Reshaping a nanobody against ThiS

The surface this nanobody covers on ThiS, a thiamine biosynthesis protein from Actinomycetes, is mostly loop, with a little helix and strand. All structures, and all effects on binding, come from computer prediction rather than measurement.

Target: MVTIVVPSVWTADRRSYFTVQEGPLFEVLRRFVAQRPECRGRVFGADGEPLMFVNVSVDDRMVPRRERAGTVVPAGSTVILISPIAGG

Starting nanobody: QVQLQESGGGLVQAGGSLRLSCAASERLSSDSTVGWFRQGPGKEREFAAAINLKGGSTYYADSVKGRFTISRDNDKNTVYLQMNSLKPDDTAVYYCAAPKASGGYISRDADFYEYWGQGTQVTVSS

Modelled complex:
């Protein structure tokens, strides 16, 4: 299992921590959205690809956009989804 | 420049076991990753397994999960791939690989890796 951490403002109940099965990064993100469908538009674009302006960290390492498709999340890891700074 | 050398390949009957070694010419960064890829006859190179050298986190392709075990000995600059319950479909040239820059995360994408060994042949007879 892996831990997904999201901004509390994404969820109506202010939850930030979720648990999903480990695997390829995009599958992990899909599993999170399956648990929380209201977050789908914050994670994926209309084309089904992860949104370009959402930053993804695995175990405190930012995953560059071009590397995301190949990245895998091992069991016991933490994935953090970070919104870009929206200004001051 | 890191040079990688695989060893331990050979001919084995189905159901048998082999242990591959990947030796690095110099110490890799502690947060680096070593991946094993394989290429069967007439096929594209495919991901088999990877390990992060710092925390020892591992990831396996579905086709080998439960049968292959990747491990490391950082003092020897060596990564091992223990292959059990071998099947004819496991026949391939096995390559170990490492990225140029430490990322601290595991990738199944061959383009992530810059340094590659020359490969070791594993042949599994029925």
């Amino acid at each position: 299992m892996v831990t997904i951490v999201v901004p509390s403002v994404w969820t109506a109940d202010r939850r930030s921590y979720f648990t999903v099965q480990e695997g390829p990064l995009f599958e992990v993100l899909r599993r999170f959205v399956a648990q929380r469908p209201e977050c789908r538009g914050r994670v994926f674009g209309a084309d089904g690809e992860p949104l370009m302006f959402v930053n993804v960290s695995v175990d405190d390492r930012m995953v560059p956009r071009r590397e995301r498709a190949g990245t895998v999340v091992p069991a016991g890891s933490t994935v953090i989804l970070i919104s870009p700074i929206a200004g001051g | 420049q890191v040079q990688l050398q695989e060893s331990g390949g050979g001919l084995v009957q189905a159901g048998g076991s082999l242990r591959l070694s990947c030796a690095a010419s110099e110490r890799l960064s502690s947060d680096s990753t070593v991946g094993w890829f394989r290429q069967g006859p007439g096929k594209e190179r495919e991901f088999a397994a990877a390990i992060n050298l710092k925390g020892g986190s591992t990831y396996y392709a579905d086709s080998v999960k439960g049968r292959f075990t990747i491990s490391r000995d950082n003092d020897k600059n060596t990564v091992y791939l223990q292959m059990n319950s071998l099947k004819p479909d496991d026949t391939a040239v096995y390559y170990c690989a490492a990225p140029k820059a430490s990322g601290g995360y595991i990738s199944r994408d061959a383009d992530f890796y810059e340094y590659w060994g020359q490969g070791t042949q594993v042949t599994v007879s029925s």

Numbering runs sequentially along each chain, not by an antibody scheme. Every substitution is in the binder, in its recognition loops (CDRs). Each round modifies the baseline, the best design so far, and is compared with it. The first baseline is the starting nanobody, which has no reliably predicted position on the target.

Problem 1. Should the variant with S57Y in CDR2 and I106L in CDR3 bind worse than the baseline?

Solution. No, it is predicted to bind far better, and a defined complex emerges. Y57 lies against target E22, P74 and A75, while L106 rests on target V72 and shares a backbone hydrogen bond with it. An aromatic ring suits proline and alanine, and leucine suits valine, but their separate contributions are unknown. Both carry forward.

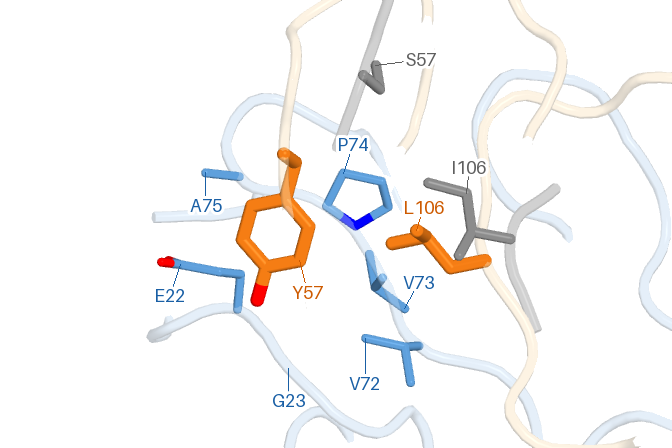
S57Y and I106L near target E22, V72, P74 and A75, with old side chains gray, new ones orange and target residues blue. The close-ups each come from a single predicted structure, whose polar contacts are dashed; the text counts only contacts that most of the models share.

Problem 2. True or false: Y105P with S107F, both in CDR3, would cost the binder some binding.

Solution. True; the predicted loss is large, and the variant cannot be placed reliably. Baseline Y105 touches target V58, R61, V63 and T71 and hydrogen bonds to E67, while S107 bonds to the backbone of target G70. Neither new side chain can form such bonds, so either could be responsible.

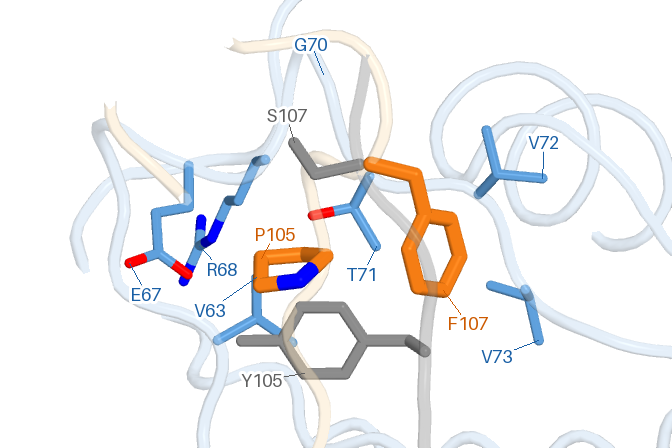
Y105P and S107F laid onto the earlier pose, near target V63, E67, G70 and T71.

Problem 3. Would L106F with F112N, both in CDR3, hurt how the binder sticks?

Solution. Yes, it is predicted to hurt badly. F106 keeps both contacts with target V72 and adds P74, and N112 still touches target E67, but binder S107 loses its bond to G70. These modest shifts do not fully explain so large a drop.

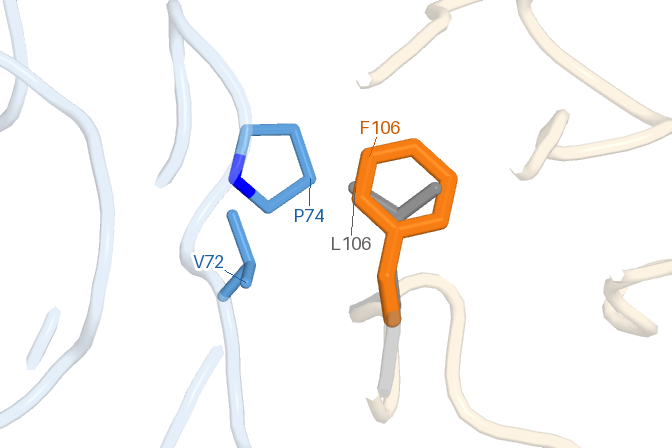
L106F beside target V72 and P74.

Problem 4. Does G103A with S107I, both in CDR3, enhance binding?

Solution. No, it sharply reduces predicted binding and leaves no dependable complex. G103 only grazes target V58 and R61 in the baseline. Isoleucine lacks the hydroxyl that S107 offers target G70 and may crowd that backbone, though the alanine's effect is not isolated.

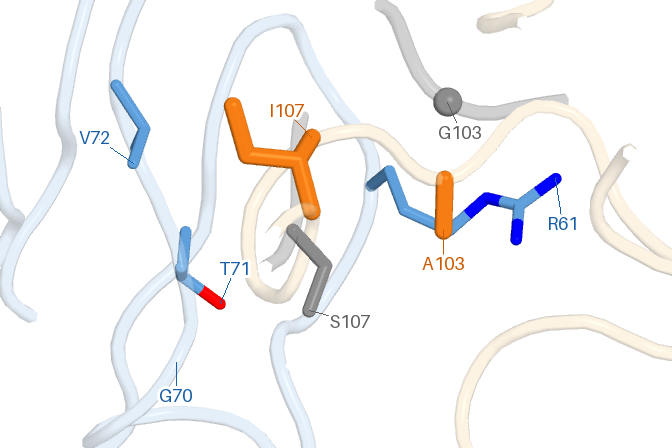
G103A and S107I laid onto the earlier pose, near target R61, G70 and V72.

Problem 5. In what direction, if any, would Y105W with F112K, both in CDR3, move binding?

Solution. Steeply downward in the prediction, with no trustworthy placement. Tryptophan is bulkier than Y105 and lacks its hydroxyl for target E67. Lysine might seem a good partner for that glutamate, but it also removes the F112 ring that rests there.

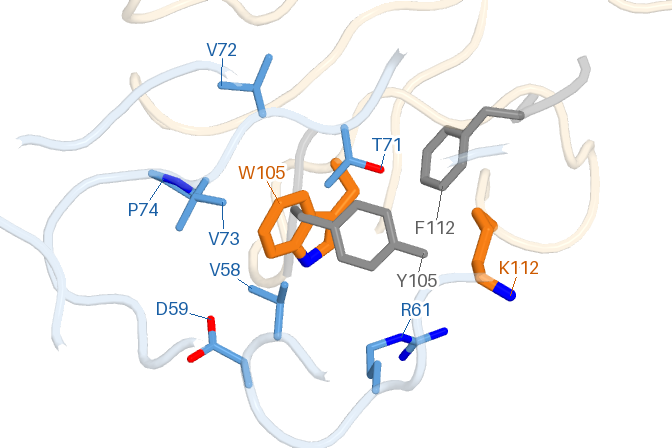
Y105W and F112K, with target V58, R61, T71 and V72.

Problem 6. Should the variant with Y57D and Y59R, both in CDR2, bind worse than the baseline?

Solution. Yes, far worse by prediction, and its position becomes uncertain. Y57 covers target E22, P74 and A75, and Y59 covers P24 and V72. Charged groups probably suit this largely nonpolar patch poorly, and aspartate could also repel E22.

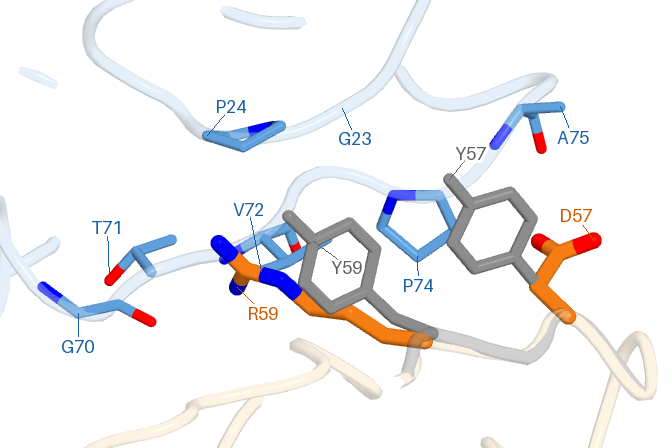
Y57D and Y59R laid onto the earlier pose, near target P24, V72, P74 and A75.

Problem 7. True or false: Y59F in CDR2 with A101D in CDR3 would cost binding.

Solution. True; much predicted binding is lost, along with any well-defined complex. Phenylalanine keeps the ring that meets target P24 and V72, and A101 only brushes target R61, so the old contacts explain little. Aspartate may be unwelcome within reach of target E67, but the missing tyrosine hydroxyl could matter too.

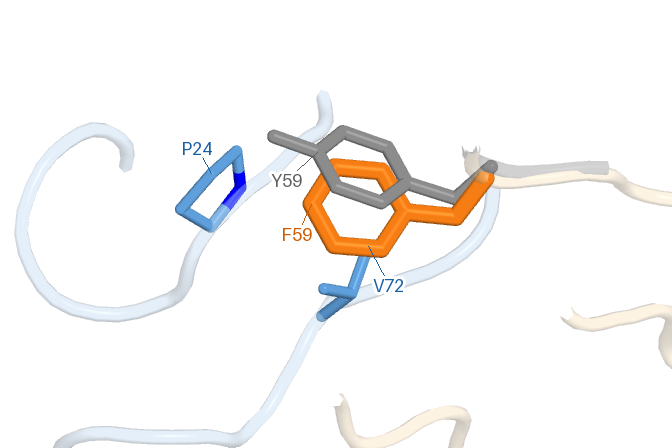
Y59F laid onto the earlier pose, beside target P24 and V72.

Problem 8. Would Y57S in CDR2 with S102P in CDR3 hurt binding?

Solution. Yes, the predicted harm is large. S57 reaches target P74 but not E22 or A75. P102 loses the serine's backbone hydrogen bond to target R61, and binder Y105 also leaves R61. A new salt bridge from binder D31 in CDR1 to R61 apparently cannot compensate.

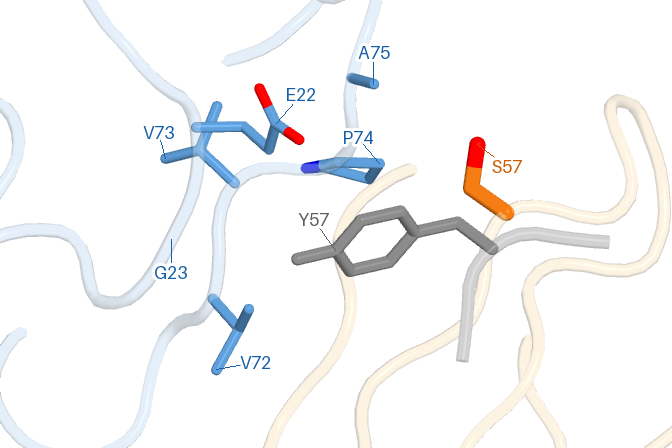
Y57S near target E22, P74 and A75.

Problem 9. Does A101T with G104W, both in CDR3, enhance binding?

Solution. No, it reduces predicted binding. T101 skims target R61 as alanine does. Where G104 just brushes target P74, tryptophan lies against D59, D60 and R61 and hydrogen bonds to D59. However, binder S102 loses its bond to R61, suggesting that the large ring gains contact by disturbing the loop.

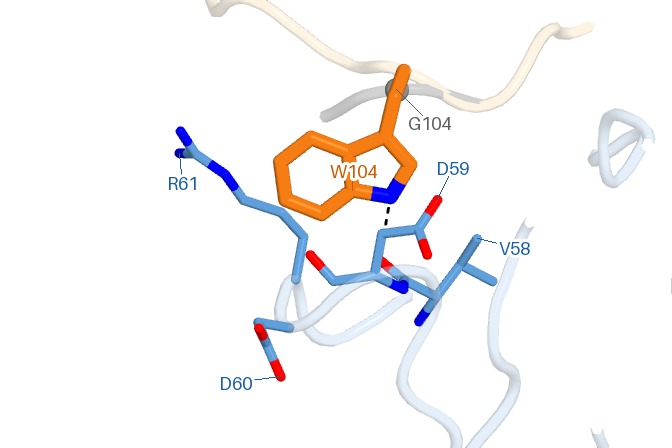
G104W beside target D59, D60 and R61.

Problem 10. Which way, if any, would Y57S in CDR2 with A101R in CDR3 move binding?

Solution. Downward, according to the model. R101 trades a faint touch on target R61 for a salt bridge with E67, binder D31 pairs with R61, and binder R108 settles against G70. Yet S57 again gives up target E22 and A75, which plausibly outweighs those gains.

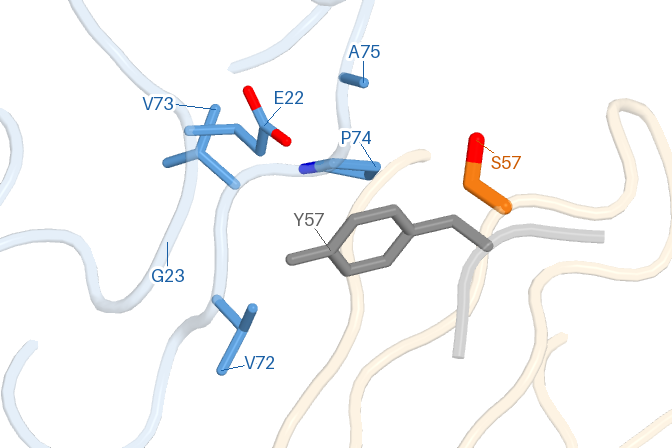
Y57S with target E22, V72, P74 and A75.

Problem 11. Should the variant with Y57S in CDR2 and S102Q in CDR3 bind worse than the baseline?

Solution. Yes, it is expected to bind far worse. S57 retains only target P74, and Q102 loses the bond to R61 without finding another lasting contact. Binder Y59 also slips off target P24, and Y105 off V58 and R61, so both loops appear to loosen.

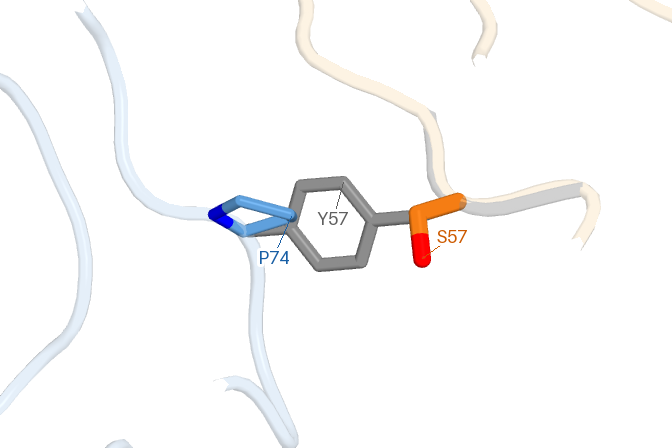
Y57S beside target P74, with the old binder laid onto the new pose.

Problem 12. True or false: N52R in CDR2 with R108I in CDR3 would cost binding.

Solution. False; it gains predicted binding. N52 has no persistent contact, whereas the longer R52 reaches target P74. I108 gives up the arginine's contacts with target P24, V72 and A69, but keeps the backbone hydrogen bond with G70 and nestles against that residue. Added cover on P74 or a closer nonpolar fit at G70 could explain the gain. Both substitutions join the baseline.

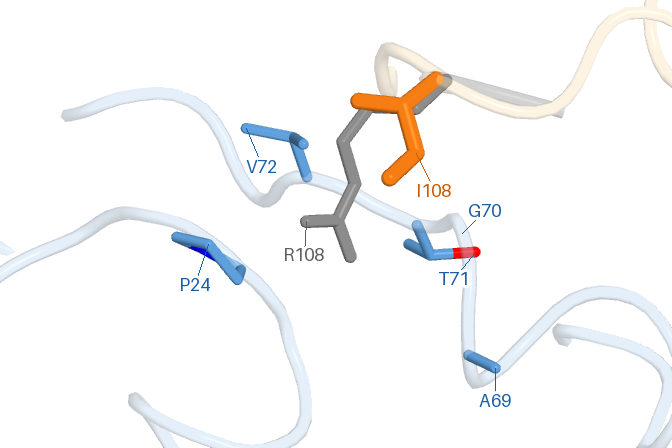
R108I near target P24, A69, G70 and V72.

Problem 13. Would S102Q with D109L, both in CDR3, hurt binding?

Solution. No, the model shows no real effect, and the baseline stays. Q102 keeps the backbone bond to target R61 this time, so glutamine need not break it. L109 lies against target E67 and G70, where aspartate only grazes G70, while binder S107 loses its bond to G70. Gain and loss may cancel.

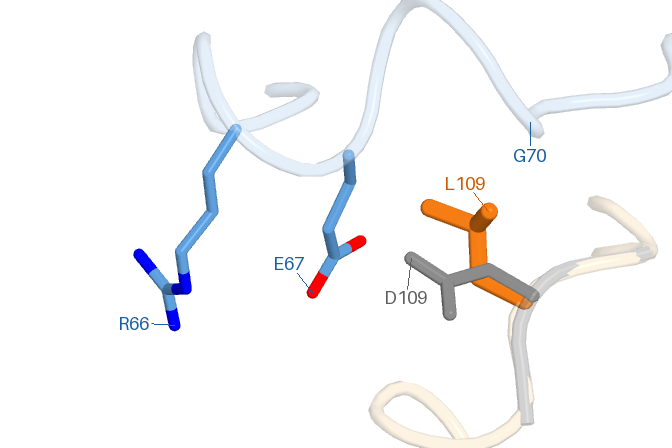
D109L near target R66, E67 and G70.

Problem 14. Does A101R with G104N, both in CDR3, enhance binding?

Solution. No, predicted binding is essentially unaltered, so neither is adopted here. R101 merely brushes target R61, like alanine, and forms no salt bridge. N104 turns the glycine's glancing contact with target D59 into closer contact and a hydrogen bond to its backbone, to no evident benefit.

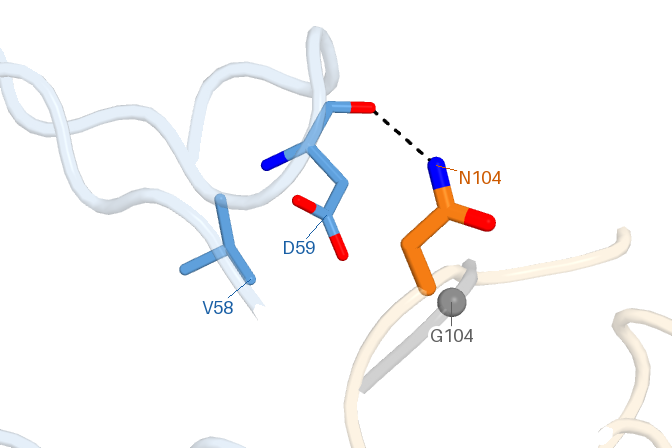
G104N beside target V58 and D59.

Problem 15. In what direction, if any, would A101R with G103T, both in CDR3, move binding?

Solution. Upward, in the prediction. R101 now forms a salt bridge with target E67, and binder D31 forms one with R61, although Y105 leaves R61. T103 touches R61 as lightly as glycine does. Since R101 makes no such bridge in the previous round, threonine may help position the loop, but neither substitution is tested alone. Both enter the baseline.

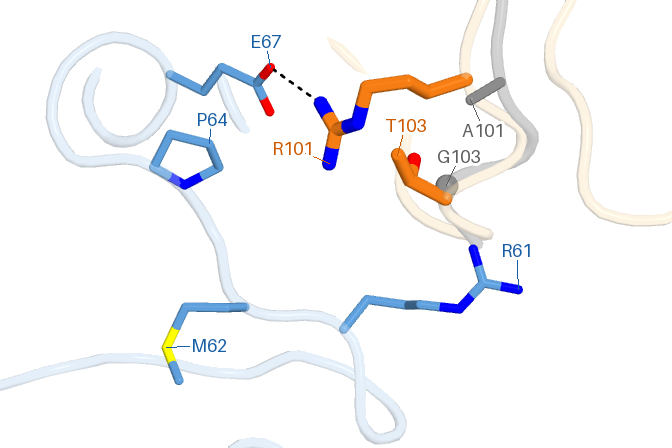
A101R and G103T near target R61, P64 and E67.

Problem 16. Should the variant with Y105T and L106V, both in CDR3, bind worse than the baseline?

Solution. Yes, the modelled binding is far weaker. T105 keeps target V58 and T71 but loses V63 and the hydrogen bond to E67. V106 preserves the backbone bond with target V72 and rests there instead of on P74. Binder Y57 gains V72, while F112 leaves E67. The shorter side chains probably leave this surface underfilled.

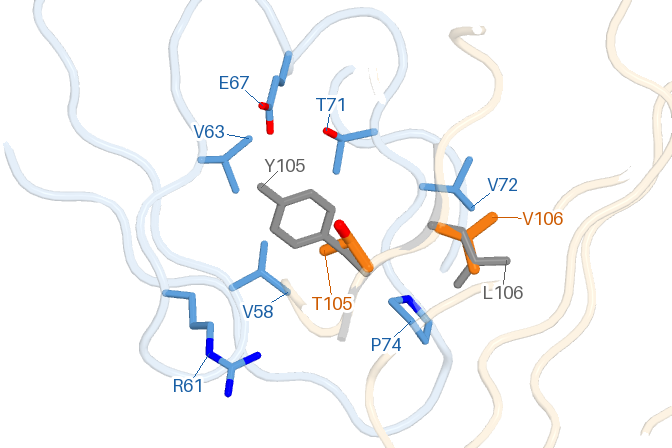
Y105T and L106V near target V58, V63, E67, T71, V72 and P74.

Problem 17. True or false: on this baseline, Y57S in CDR2 with S102P in CDR3 would cost binding.

Solution. True; the predicted loss is large. P102 keeps the backbone bond to target R61 here, and binder R52 gains a salt bridge with D59. S57 once more loses target E22 and A75, making the missing ring the likelier cause, though proline may also strain the loop.

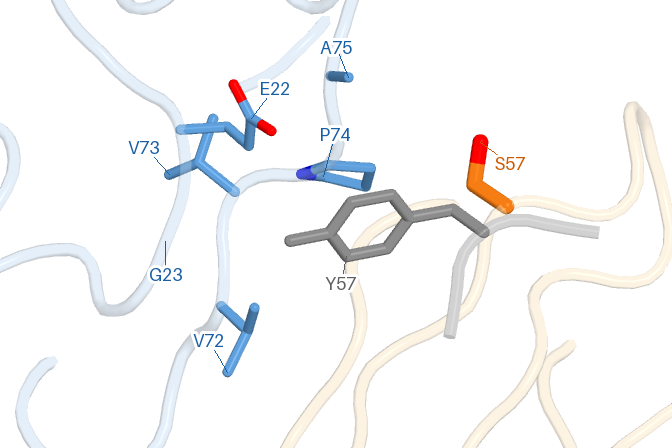
Y57S alongside target E22, P74 and A75.

The best design comes from round 15 and carries N52R, S57Y, A101R, G103T, I106L and R108I. It has a confidently modelled interface and is predicted to bind far better than the start.

Final nanobody: QVQLQESGGGLVQAGGSLRLSCAASERLSSDSTVGWFRQGPGKEREFAAAIRLKGGYTYYADSVKGRFTISRDNDKNTVYLQMNSLKPDDTAVYYCAAPKRSTGYLSIDADFYEYWGQGTQVTVSS

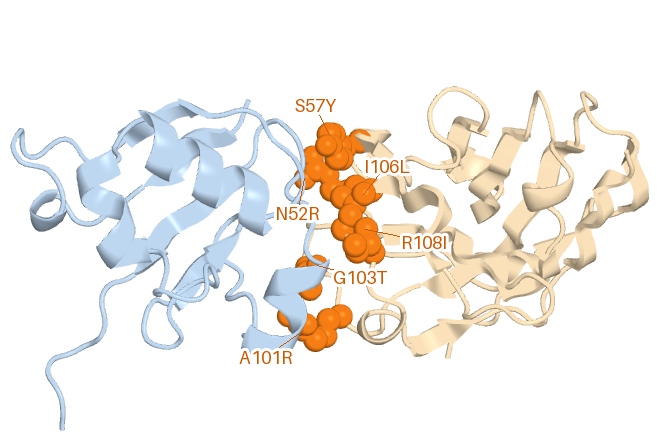
The final complex, with the target pale blue, the binder pale orange and side chains that differ from the start as orange spheres.

Against this target, the predictions favor covering the patch around P24, V72, P74 and A75 with tyrosines at binder 57 and 59, helped by R52 and a medium-sized leucine at 106. They also favor tyrosine at binder 105, long enough to span target V58, V63 and T71 and bond to E67. Binder 102, 106 and 108 supply backbone hydrogen bonds to target R61, V72 and G70, with isoleucine suiting 108 and the small, polar S107 adding another bond to G70. Opposite charges complete the interface: binder D31 meets target R61, and R101, alongside T103, meets target E67, where binder F112 also rests.

The predictions disfavor shrinking or charging the CDR2 tyrosines, replacing Y105 or F112, and putting bulky side chains at 104 or 107, although each of these lessons rests on paired substitutions. Extra contacts and salt bridges do not improve predicted binding in any variant that gives up one of the interface tyrosines.